A binder for this site had to cover hydrophobic side chains scattered among charged and polar groups, on a surface made of helices and loops. The target was an Rrf2 family transcriptional regulator from Candidatus Magasanikbacteria, possibly a single domain of it, and the binder was a 121-residue nanobody. All structures and binding outcomes described here came from computation, not experiment.

Target sequence: MFLINKQVDYAVQFLLVLASLPKKESLSLRIFSQNRNISFLFLQKIARALKAAGFIDASKGVRGGYFLKVDSQEITLKTVVEALEGKYNALACMKDSYDCPVTQLCLSKNVLSQVQMDILHTMEKYTLSKMATYK

Starting nanobody: QVQLVESGGGLVQAGGSLRLSCAASGFPVRIKSLWWYRQAPGKEREWVAAILGFNGETWYADSVKGRFTISRDNAKNTVYLQMNSLKPEDTAVYYCNVSYSSPSGGREDYWGQGTQVTVSA

Residues were numbered sequentially along each chain, not by an antibody scheme. Each mutant was built on the parent, the best design up to that point, and compared with it.

The first edit, Pro103Thr, replaced a CDR3 proline whose backbone hydrogen-bonded to target Gln73. It was predicted to be tolerated, and the parent was kept. Threonine only grazed Gln73, suggesting that this bond contributed little.

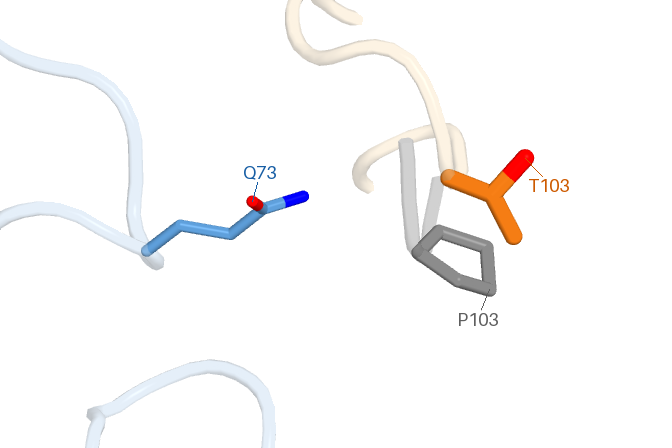
Pro103Thr near target Gln73, with the old side chain gray, the new one orange and target residues blue. Here and below, any dashes link polar atoms that lie close in one sampled model; the text counts only contacts that most of the models share.

Asn55Asp changed a CDR2 residue in marginal contact with target Arg36. Predicted affinity rose, and this mutant became the parent. Aspartate formed a salt bridge with Arg36, probably benefiting from a complementary charge added with almost no change in shape.

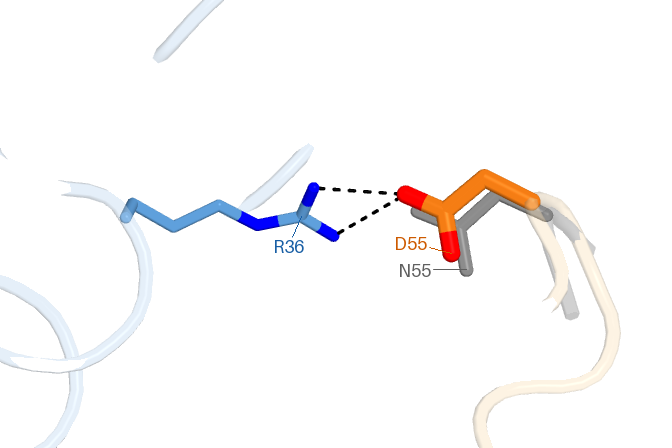
Asn55Asp with target Arg36.

Trp35Val/Asp55Glu/Tyr100Asp altered all three CDRs. Trp35 had packed against target Val17, Ser20, Leu21 and Pro22 and hydrogen-bonded to Ser20, Asp55 had paired with target Arg36, and Tyr100 had brushed target Ala19. The combination was predicted to be severely damaging, and no reliable binding pose emerged. Loss of the broad indole ring was a plausible cause, although the edits were not separated.

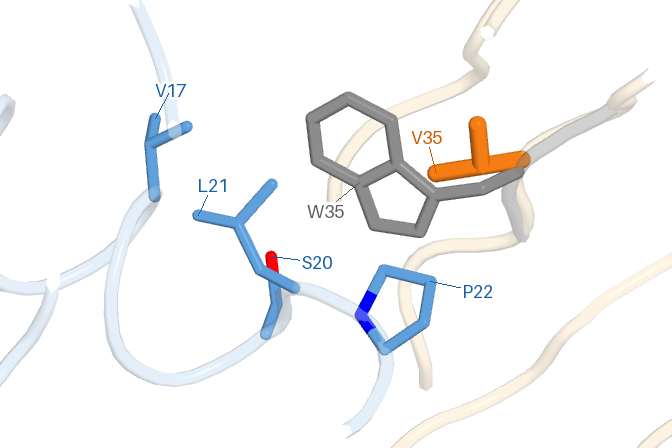
Trp35Val, laid onto the parent's pose, with target Val17, Ser20, Leu21 and Pro22.

Arg107Leu removed a CDR3 arginine that hydrogen-bonded to the backbone of target Leu18, Ala19 and Leu21 and lay against Ala19 and Lys23. Predicted affinity fell steeply, and the mutant could not be placed with confidence. A guanidinium group can donate hydrogen bonds to several carbonyls at once, and leucine's inability to do so probably explained the loss.

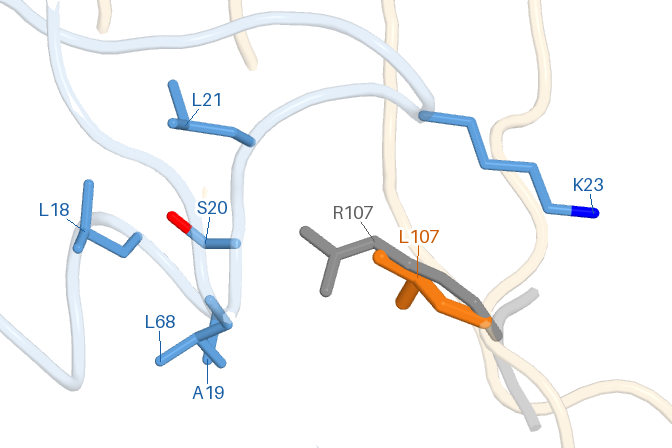
Arg107Leu, laid onto the parent's pose, with target Leu18 to Leu21, Lys23 and Leu68.

In CDR3, Asn97Leu replaced a side chain resting on target Pro22. The mutant was predicted to bind more weakly. Leucine still met Pro22, but contacts shifted elsewhere: binder Trp35 left Pro22, and binder Phe54 moved from target Leu16 and Val17 to Lys135. The bulkier side chain may have nudged the nanobody out of register.

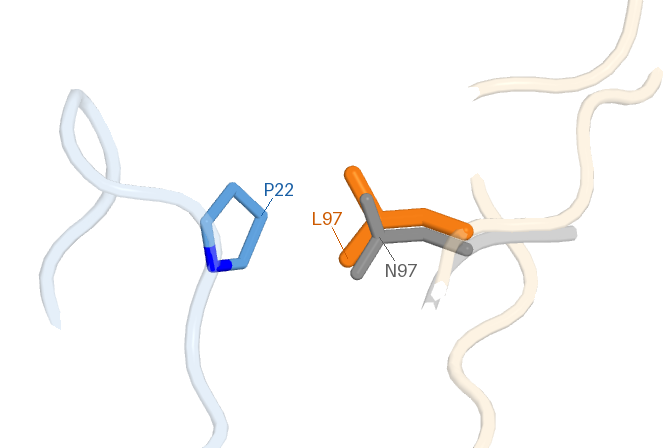
Asn97Leu with target Pro22.

Ile31Val/Tyr100His/Arg107Ser involved CDR1 Ile31, which packed on target Lys135, together with Tyr100's light contact with target Ala19 and Arg107's bonds to the target backbone. Predicted affinity dropped sharply, with no dependable pose. Losing the arginine might have sufficed, given the leucine result, but the other edits could have contributed.

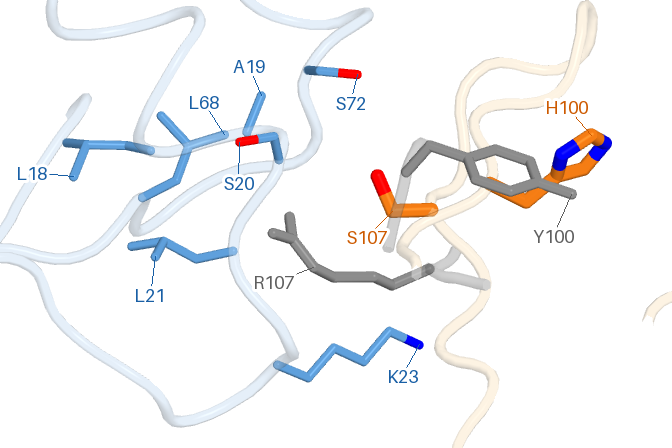
Arg107Ser and Tyr100His with target residues including Leu18, Ala19, Leu21 and Lys23.

Leu52Met changed a CDR2 residue lying just within reach of target Val17 and Arg36. It was predicted to be damaging. Methionine touched the same residues as lightly, so its own contacts offered no explanation. An indirect effect was possible, since binder Trp35 lost target Pro22 and binder Ser99 lost its bond to target Leu21.

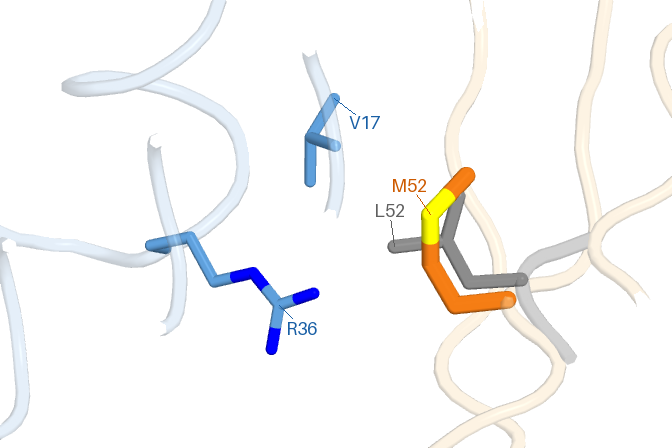
Leu52Met with target Val17 and Arg36.

Next came Glu57Asp/Gly106Arg/Asp109Ser. CDR2 Glu57 had formed a salt bridge with target Arg36; in CDR3, the Gly106 backbone had bonded to target Asp71, and Asp109 had packed on target Lys23 and bonded to its backbone. The mutant was predicted to bind more tightly, and all three edits were carried forward. Asp57 and Ser109 preserved their predecessors' contacts, whereas Arg106 only skimmed Asp71. Binder Arg107 traded packing on target Ala19 and Lys23 for a bond from its own backbone to Lys23. Shorter side chains may have held these polar contacts more economically, but no single edit could be credited.

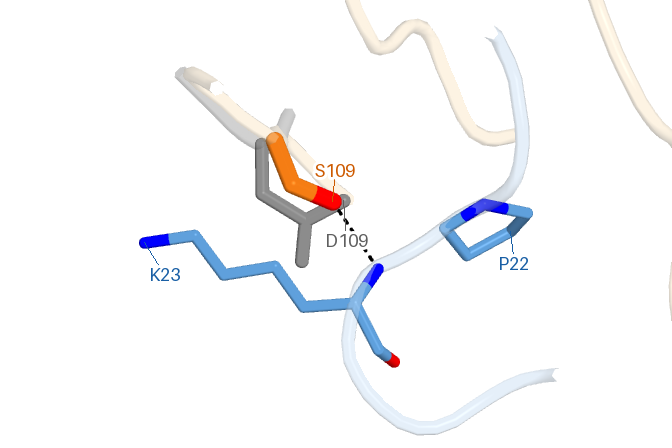
Asp109Ser with target Pro22 and Lys23.

Ser99His replaced a CDR3 serine that sat against target Ser20 and hydrogen-bonded to the backbone of Leu21. The edit was predicted to be highly damaging, leaving no credible pose. An imidazole ring was probably too large for a position so close to the target's main chain.

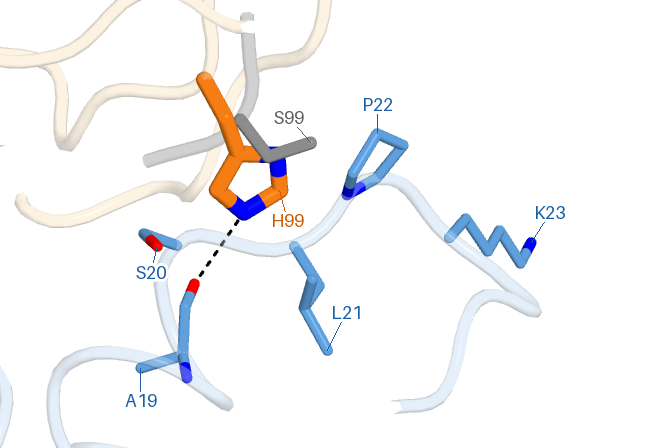
Ser99His with target Ala19 to Lys23.

Ser99Thr altered the same serine, with its contacts to target Ser20 and Leu21. Predicted affinity was essentially unchanged, and the parent stayed. Threonine retained the hydrogen bond and added packing on Leu21, although binder Glu44 lost its salt bridge with target Arg63. The position appeared to suit a small hydroxyl side chain, with room for a methyl group.

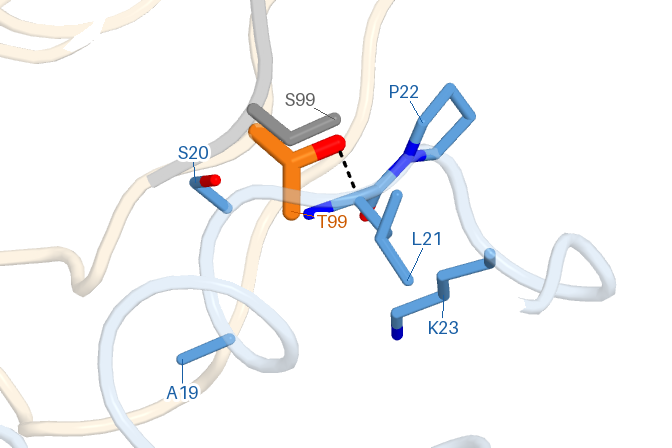
Ser99Thr with target Ala19 to Lys23.

Asn97Met/Ser104His/Arg107Ile lay entirely in CDR3, where Asn97 had rested on target Pro22, Ser104 had grazed target Gln73, and Arg107 had bonded to target Leu18 and Lys23. The mutant was predicted to bind far more weakly, and its pose was uncertain. This agreed with the earlier losses at positions 97 and 107, without showing which edit mattered most.

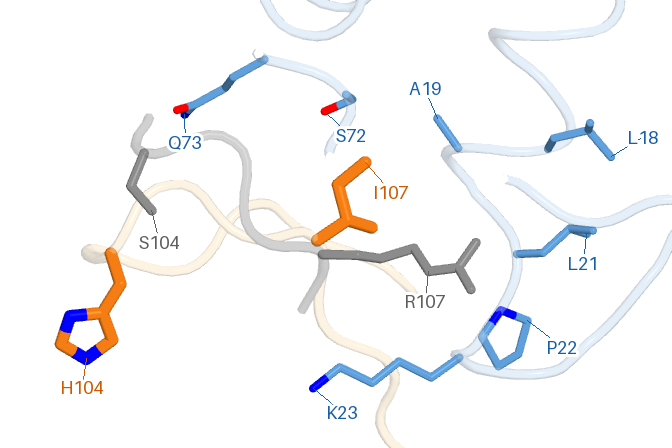
Arg107Ile and Ser104His with target residues including Leu18, Lys23 and Gln73.

Lys32Ile/Asp57Glu/Arg106Gly combined two reversions with an edit to CDR1 Lys32, which packed on target Lys135. Asp57 had paired with target Arg36, and Arg106 had lain loosely by target Asp71. Predicted affinity fell. Glu57 kept the salt bridge and Gly106 regained its bond to Asp71, but Ile32 made no persistent contact. Either that loss or the reversions could have been responsible.

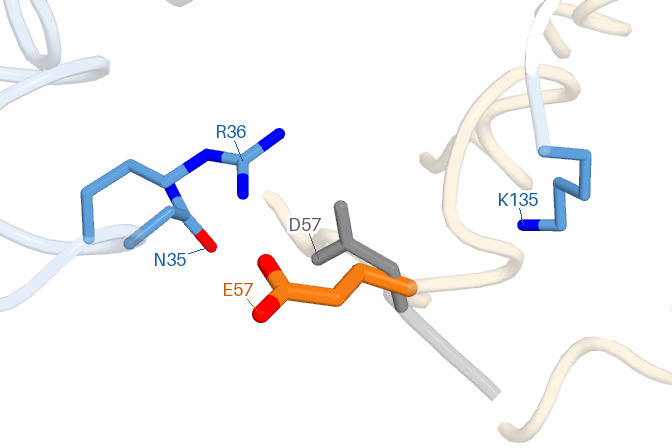
Asp57Glu with target Asn35, Arg36 and Lys135.

In Lys32Ala/Ser33Thr/Leu52Val, the original CDR1 and CDR2 residues had, respectively, packed on target Lys135, brushed Ser20 and packed on Val17. The set was predicted to be damaging. Thr33 gained a hydrogen bond to Ser20, but Ala32 lost steady contact and Val52 hardly reached Val17. The lost packing may have outweighed the new bond.

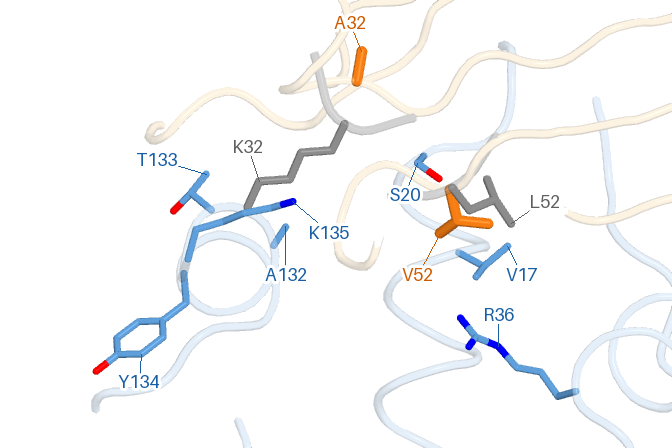
Leu52Val and Lys32Ala with target residues including Val17, Arg36 and Lys135.

Ser33Phe/Leu52Tyr/Ser102Tyr introduced aromatic rings where Ser33 had grazed target Ser20, Leu52 had packed on target Val17, and CDR3 Ser102 had grazed target Gln73. A large fall in affinity was predicted. Phe33 packed on Val17 and Ser20, Tyr52 had no stable partner, and Tyr102 just reached target Ser129. Binder Trp59 lost its packing on target Val17, Leu27 and Asn35, suggesting that the added bulk displaced it despite new backbone bonds nearby.

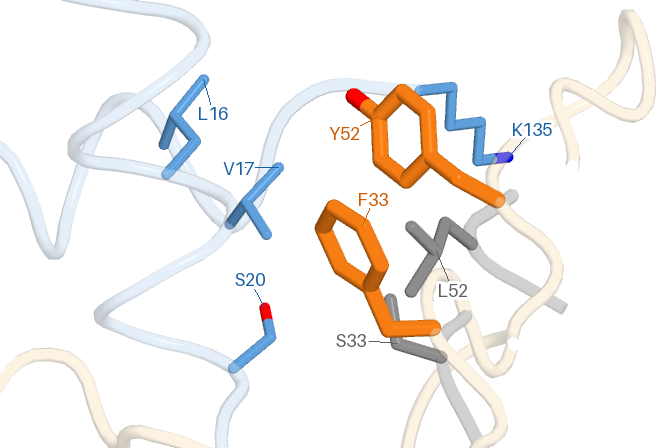
Ser33Phe and Leu52Tyr with target Leu16, Val17, Ser20 and Lys135.

Ser102Thr alone modified the serine at the fringe of target Gln73. It was predicted to be tolerated and was not adopted. Threonine made only a glancing contact with target Ser129, as might be expected of a peripheral position.

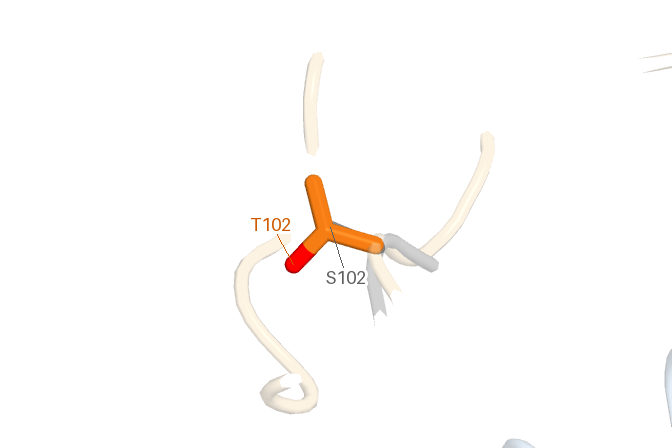
Ser102Thr, with no target residue close enough to be drawn.

Arg107Phe put a ring in place of the arginine bonded to target Leu18 and Lys23. The mutant was predicted to bind more weakly. Phenylalanine scarcely contacted target Ala19, and binder Ser109 lost its hold on Lys23. Like the other replacements here, it lacked a long hydrogen-bond donor, which was probably what the target backbone required.

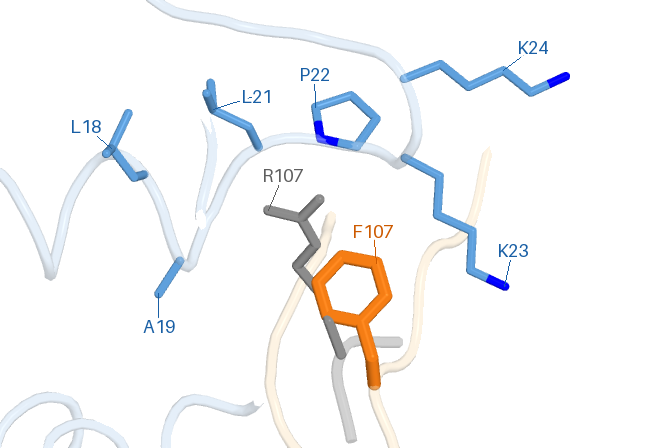
Arg107Phe with target Leu18, Ala19 and Leu21 to Lys24.

Leu52Met was tested again in the current parent, where the leucine packed on target Val17. Predicted affinity fell, this time steeply. Methionine only brushed Val17 and Arg36, and the binder's Arg107 lost its bond to target Lys23. Leucine's branched shape may have fitted better, although these small changes did not account for the size of the drop.

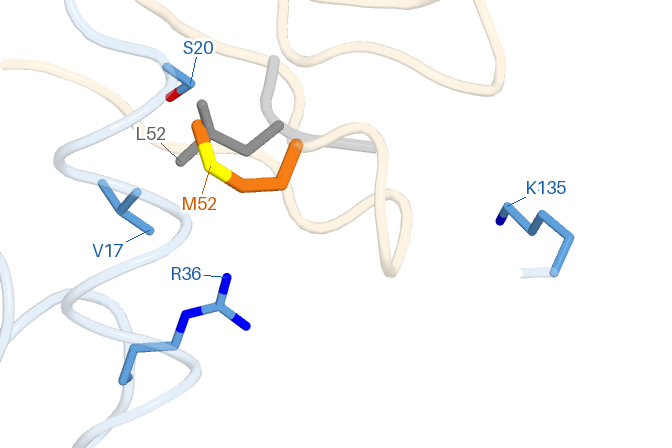
Leu52Met with target Val17, Ser20, Arg36 and Lys135.

Ser101Ile replaced a CDR3 serine that hydrogen-bonded to target Ser72. The edit was predicted to be advantageous and was retained. Isoleucine packed on target Thr133, as did binder Ile31. Binder Phe54 gained target Ala132 and the binder's Gly105 backbone bonded to target Ser129, while binder Trp35 lost target Val17. Nonpolar packing on this helix was probably worth more than the serine's hydrogen bond.

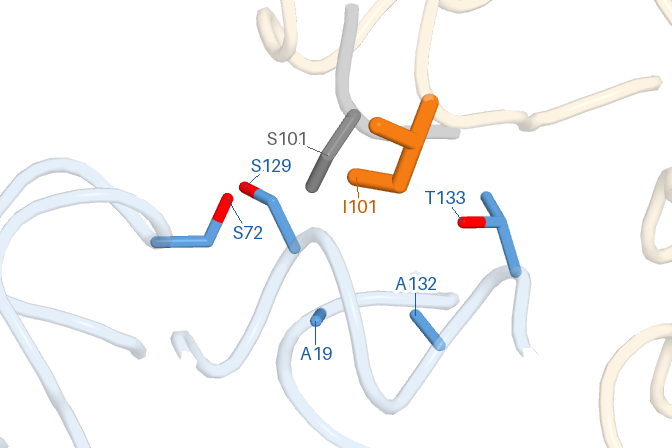
Ser101Ile with target Ala19, Ser72, Ser129, Ala132 and Thr133.

This mutant, carrying Asn55Asp/Glu57Asp/Ser101Ile/Gly106Arg/Asp109Ser, was the best design overall. It was predicted to bind far more tightly than the starting nanobody, through a confidently modelled interface.

Final nanobody: QVQLVESGGGLVQAGGSLRLSCAASGFPVRIKSLWWYRQAPGKEREWVAAILGFDGDTWYADSVKGRFTISRDNAKNTVYLQMNSLKPEDTAVYYCNVSYISPSGRRESYWGQGTQVTVSA

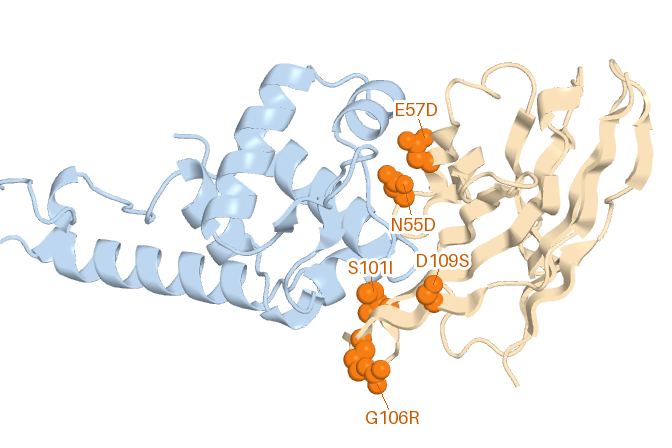
The final complex, with the target pale blue, the binder pale orange and side chains that differ from the start as orange spheres.

The predictions favored a binder that satisfied the target backbone from Leu18 to Lys23, using arginine at binder position 107 and a small hydroxyl side chain at 99, with Ser109 alongside. They favored acidic residues at binder positions 55 and 57 facing target Arg36, and isoleucine at 101 against target Thr133. Aromatic residues supplied much of the modelled packing: binder Trp35, Tyr37 and Trp111 around target Pro22, binder Phe54 on target Leu16, Val17 and Ala132, and binder Trp59 across target Val17, Leu27 and Phe32. Binder positions 102 and 103 accepted threonine with little predicted effect. The changes to avoid were replacing the binder's Arg107 or Leu52 and putting a larger hydrophobic side chain at 97 or a ring at 99; evidence from combined edits also argued, less firmly, against removing its Trp35 or Lys32.